Target, a RidA family protein from Anaerobiospirillum: MSTKFKPVKSDKAPPAIGPYSCALDANGTIYLSGQLPIDENGSMPETVIEQAARCLLNIKHLLEAAGLHMDNVVKTTVFITNMDDFDTVNSVYKRYFIPPYPARCCVEVSRLPKGAKVLIDCTAVR

Starting nanobody (VHH): EVQLVESGGGLVQPGGSLRLSCTASGMVSGDYFMGWYRQAPGNQRELAATIDTDGIPIYADSVKGRFTISRDKNTVYLQMNSLKPEDTAVYYCHLLIFLGPGSTKSYWGQGTQVTVSS

Numbering is sequential along each chain, not an antibody scheme. The site is mostly helical. The binder's Phe33 and Leu96 meet at target Ile49, while its Asp31 and Asp52 form salt bridges with target Arg95. All structures and changes in binding here are computed, and none is confirmed by measurement.

## Position 33

The first edit is glutamate in place of Phe33, a CDR1 residue resting against target Ile49, Ser91, Val92 and Arg95. Predicted binding is weaker, and the variant has no reliable pose. A charge probably suits this partly hydrophobic patch poorly, even with an arginine nearby.

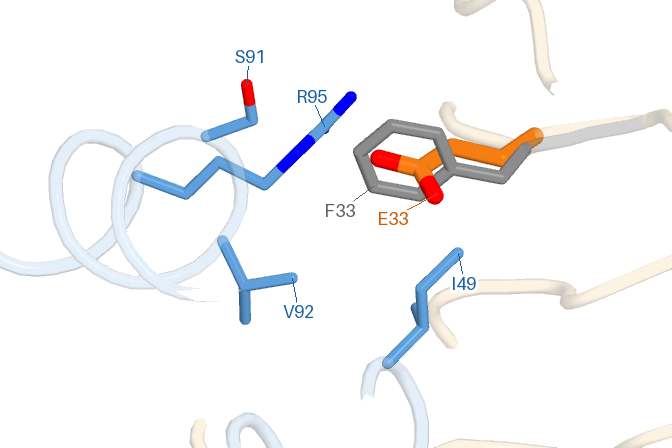
Glutamate (orange) in place of Phe33 (gray), laid onto the earlier pose, with target Ile49, Ser91, Val92 and Arg95 in blue. Throughout, dashed lines are the polar contacts of just the one model drawn; the text counts only contacts that most of the models share.

## Position 102

Proline goes in place of Gly102 in CDR3, which grazes target Arg54, Leu57 and His61. The variant ranks about the same, so the start remains the current lead. Proline sits against Leu57 and His61, but that packing apparently adds little.

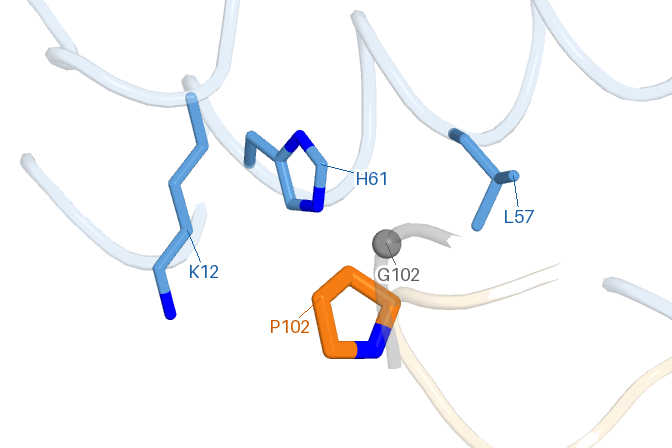
Proline in place of Gly102, with target Lys12, Leu57 and His61.

## Positions 56 and 98

This variant has valine in place of Ile56, which brushes target Lys94 from CDR2, and tyrosine in place of Phe98, which lies against target Arg95 from CDR3. It ranks lower. With no dependable pose, the contacts cannot say which edit matters.

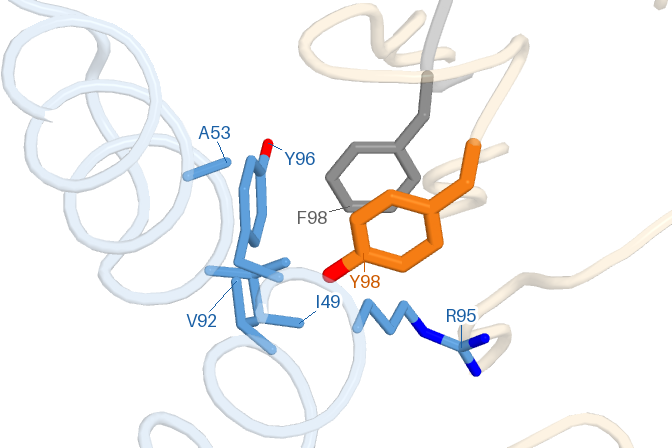
Tyrosine in place of Phe98, with target Ile49, Ala53, Val92, Arg95 and Tyr96.

## Positions 33 and 106

Glutamate in place of Phe33, the ring by target Ile49 and Val92, returns alongside tyrosine in place of Ser106, which hydrogen-bonds to target Glu50. The calculation disfavors the pair and leaves its placement uncertain. Glutamate does this alone, so we learn little about the tyrosine.

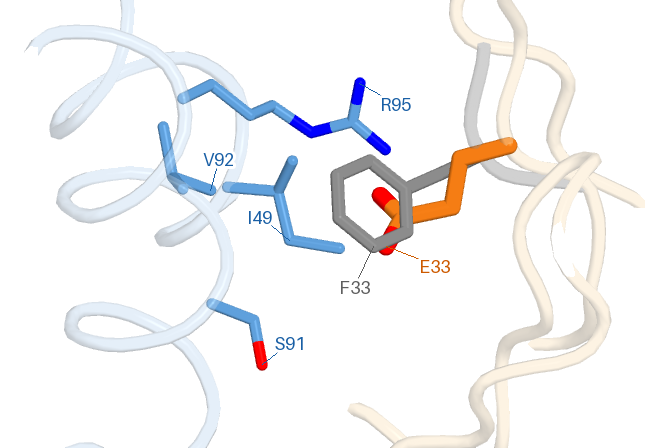
Glutamate in place of Phe33, laid onto the earlier pose, with target Ile49, Ser91, Val92 and Arg95.

## Position 98

Here the only edit is tyrosine in place of Phe98, the ring against target Arg95. The predicted effect is negative, with no trustworthy pose. The sole addition is a hydroxyl, which may lack room or a hydrogen-bond partner.

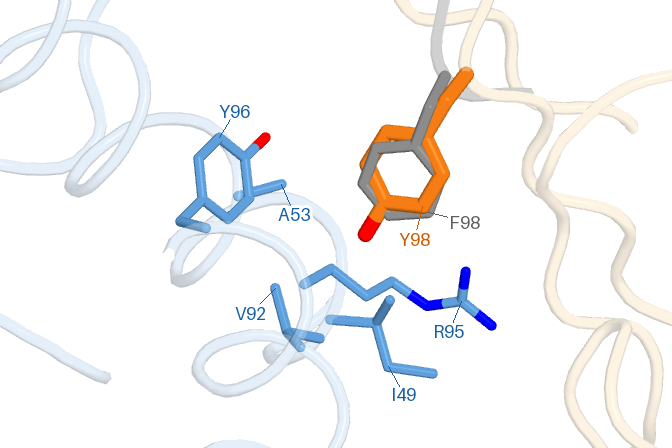
Tyrosine in place of Phe98, with target Ile49, Ala53, Val92, Arg95 and Tyr96.

## Positions 98 and 106

Leucine in place of Phe98 changes the contact with target Arg95, and glutamate in place of Ser106 changes the partner of target Glu50. The modelled interaction gets weaker and the pose is unresolved. Losing the ring or bringing two acids together could each be responsible.

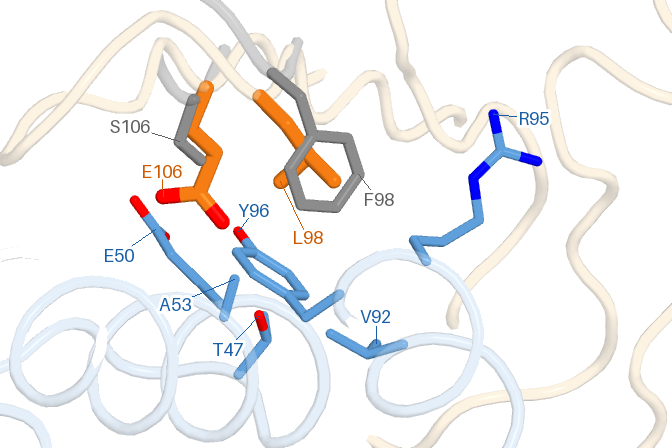
Leucine in place of Phe98 and glutamate in place of Ser106, with target Thr47, Glu50, Ala53, Val92, Arg95 and Tyr96.

## Positions 33 and 103

Next come leucine in place of Phe33, on the target's Ile49 and Val92 patch, and arginine in place of Ser103, which skims target Leu57. This variant ranks lower and cannot be placed reliably. Leucine may cover the patch less well than a ring, though the edits are not separated.

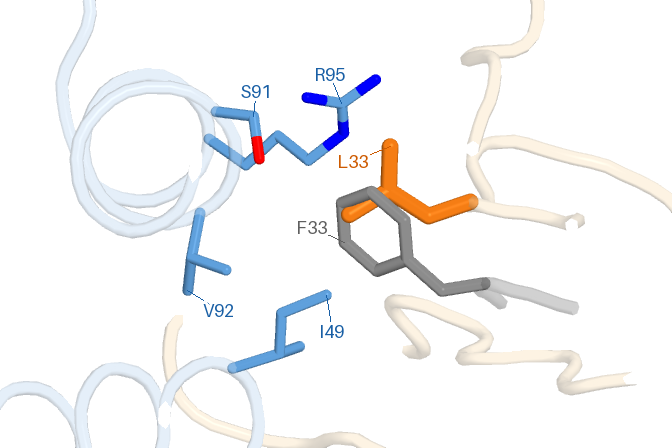
Leucine in place of Phe33, with target Ile49, Ser91, Val92 and Arg95.

## Positions 33 and 94

Proline in place of Phe33, on that same patch, accompanies arginine in place of His94, which lightly touches target Thr47 and Glu50. Predicted binding is weaker, without a credible pose. Proline removes the aromatic ring and constrains the backbone, which might outweigh any attraction between arginine and Glu50.

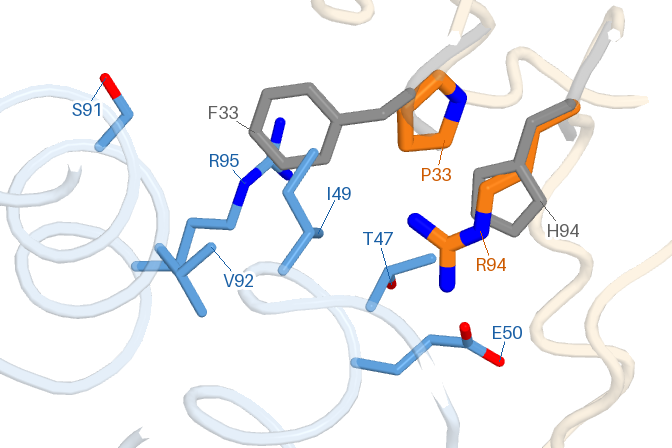
Proline in place of Phe33 and arginine in place of His94, laid onto the earlier pose, with target Thr47, Ile49, Glu50, Ser91, Val92 and Arg95.

## Positions 32 and 104

The edits are aspartate in place of Tyr32 and arginine in place of Thr104, residues in marginal contact with target Arg95 and Ala53, respectively. The variant is disfavored by the calculation and has no well-defined pose. Such faint original contacts do not explain why.

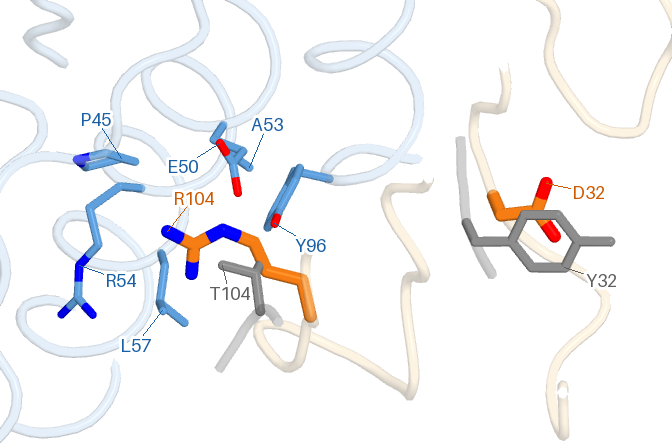
Aspartate in place of Tyr32 and arginine in place of Thr104, with target Pro45, Glu50, Ala53, Arg54, Leu57 and Tyr96.

## Positions 56 and 102

Lysine goes in place of Ile56, which brushes target Lys94, and glutamate in place of Gly102, which grazes target Arg54, Leu57 and His61. Predicted binding is much stronger, and this becomes the current lead.

Glu102 forms a salt bridge with target Lys60 and a hydrogen bond to His61, despite the like charge of nearby Glu64. Lys56 makes no lasting contact. Elsewhere, binder Asp54 pairs with target Lys94, and binder Asp52 packs against and hydrogen-bonds to target Ser91. Binder Phe33 and Ile58 stop packing against target Arg95 and Thr88, respectively. The new charge pairs plausibly help, but neither edit is tested alone.

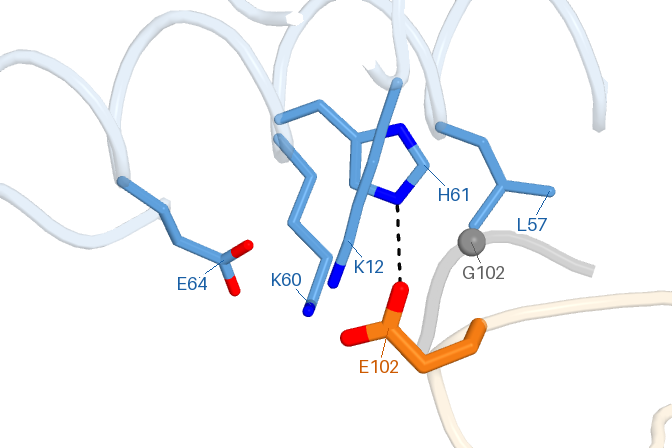
Glutamate in place of Gly102, with target Lys12, Leu57, Lys60, His61 and Glu64.

## Position 53

The current lead receives serine in place of Thr53, a CDR2 residue just reaching target Arg95. The predicted effect is negative. Serine holds no steady contact, and although some packing appears elsewhere, the neighboring Asp52 and Asp54 lose their links to target Ser91 and Lys94. The smaller side chain may support this loop less well.

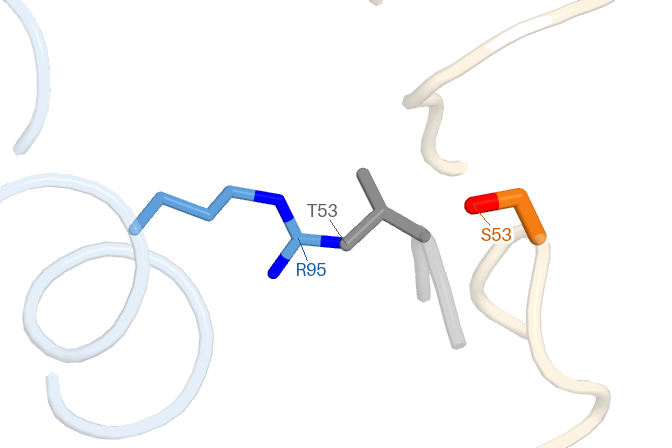
Serine in place of Thr53, with target Arg95.

## Positions 101 and 103

This variant carries leucine in place of Pro101, which skims target Leu57, and arginine in place of Ser103, now without a steady contact. It ranks higher and takes over as the current lead.

Leu101 nestles against target Lys60, Arg95 and Tyr96, while Arg103 stays unengaged. Binder Phe98 reaches target Val92, and the backbone of binder Gly100 hydrogen-bonds to target Arg95. Leucine suits an aromatic ring and the aliphatic stems of basic residues, so it is the likelier contributor, though it is not isolated.

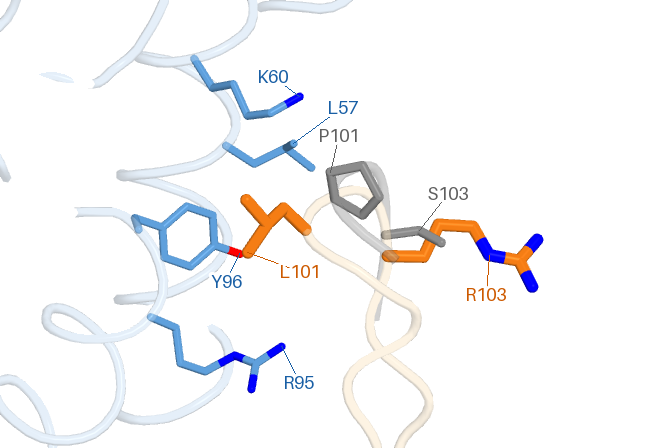
Leucine in place of Pro101 and arginine in place of Ser103, with target Leu57, Lys60, Arg95 and Tyr96.

## Position 96

Valine goes in place of Leu96, which sits against target Ile49 and Glu50. The modelled interaction gets stronger, making this the current lead. Valine keeps both contacts, binder Phe98 now reaches Ile49, and binder Ser106 presses against Glu50, although Glu102 gives up its hydrogen bond to target His61. The shorter side chain may let its neighbors settle closer.

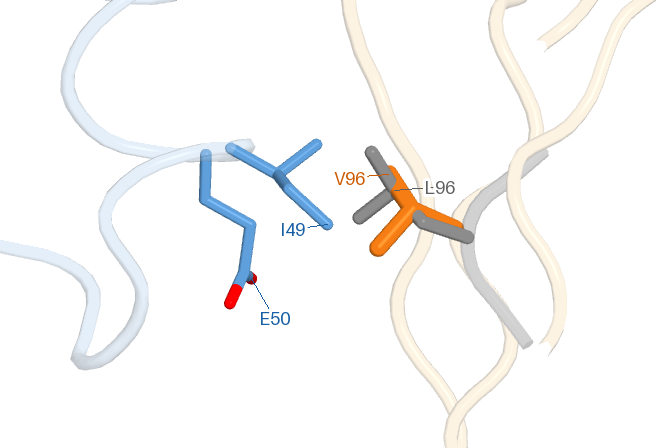
Valine in place of Leu96, with target Ile49 and Glu50.

## Position 53 again

The edit is asparagine in place of Thr53, at the fringe of target Arg95. Predicted binding is essentially unchanged, and the current lead stays. Asparagine grazes target Ser91 and Arg95. Binder Phe98 and Leu101 each lose some packing, while Glu102 moves clear of target Glu64, so the effects may cancel. Unlike serine, asparagine preserves the CDR2 links, perhaps by filling enough space.

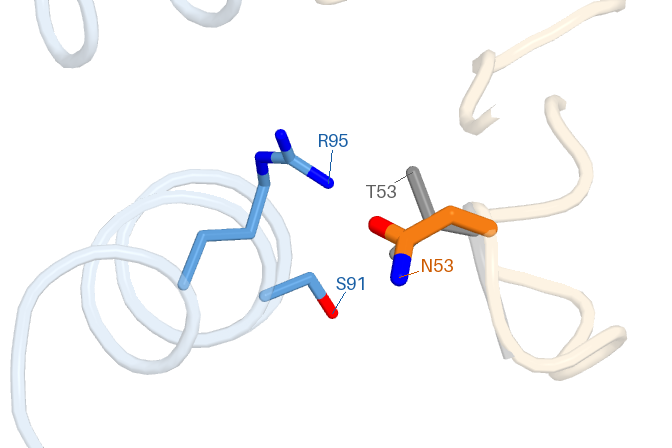
Asparagine in place of Thr53, with target Ser91 and Arg95.

## Positions 31 and 101

Tryptophan goes in place of both Asp31, which touches and salt-bridges target Arg95, and Leu101, which lies against target Lys60, Arg95 and Tyr96. The calculation disfavors this variant.

Trp31 still touches Arg95 but cannot form the salt bridge, and Trp101 keeps Arg95 and Tyr96 but not Lys60. Binder Asp52 loses target Ser91 and Lys94, and binder Lys56 comes near the like-charged Lys94. These changes probably outweigh new packing between binder Phe98 and target Ala53 and the restored Glu102 bond to target His61. Either tryptophan could be responsible.

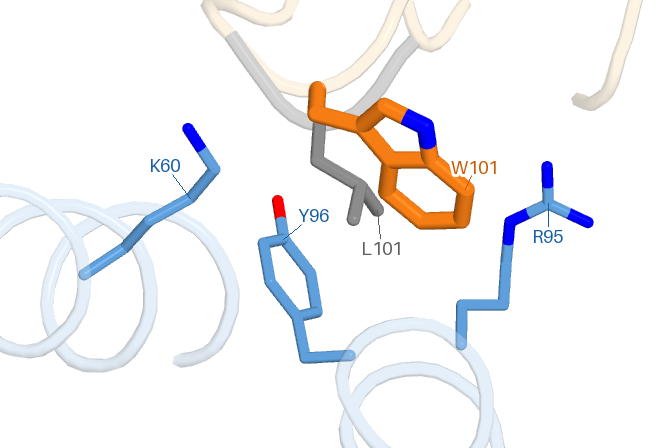
Tryptophan in place of Leu101, with target Lys60, Arg95 and Tyr96.

## What this target wants

The best design overall carries Lys56, Val96, Leu101, Glu102 and Arg103. It ranks far higher than the start, with a confidently modelled interface.

Its sequence: EVQLVESGGGLVQPGGSLRLSCTASGMVSGDYFMGWYRQAPGNQRELAATIDTDGKPIYADSVKGRFTISRDKNTVYLQMNSLKPEDTAVYYCHLVIFLGLERTKSYWGQGTQVTVSS

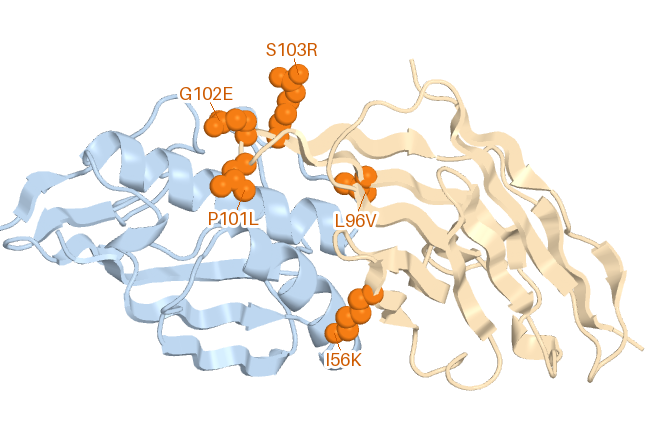
The final complex, with the target pale blue, the binder pale orange and side chains differing from the start as orange spheres.

The predictions favor a hydrophobic center: binder Phe33 and Phe98 over target Ile49 and Val92, a compact Val96 beside them, and Leu101 against target Tyr96. Around it, they favor acids facing the target's basic residues, with Asp31 at Arg95, Asp52 and Asp54 at Lys94, and Glu102 at Lys60. Binder Ser106 and Arg45 provide polar partners for target Glu50 and Glu46, respectively. Lys56 and Arg103 have no demonstrated role.

The clearest things to avoid, by these calculations, are glutamate at binder position 33, tyrosine at 98 and serine at 53. Other replacements for the two phenylalanines, larger residues at 106, and tryptophans at 31 and 101 are disfavored only in paired edits, so those warnings are less certain.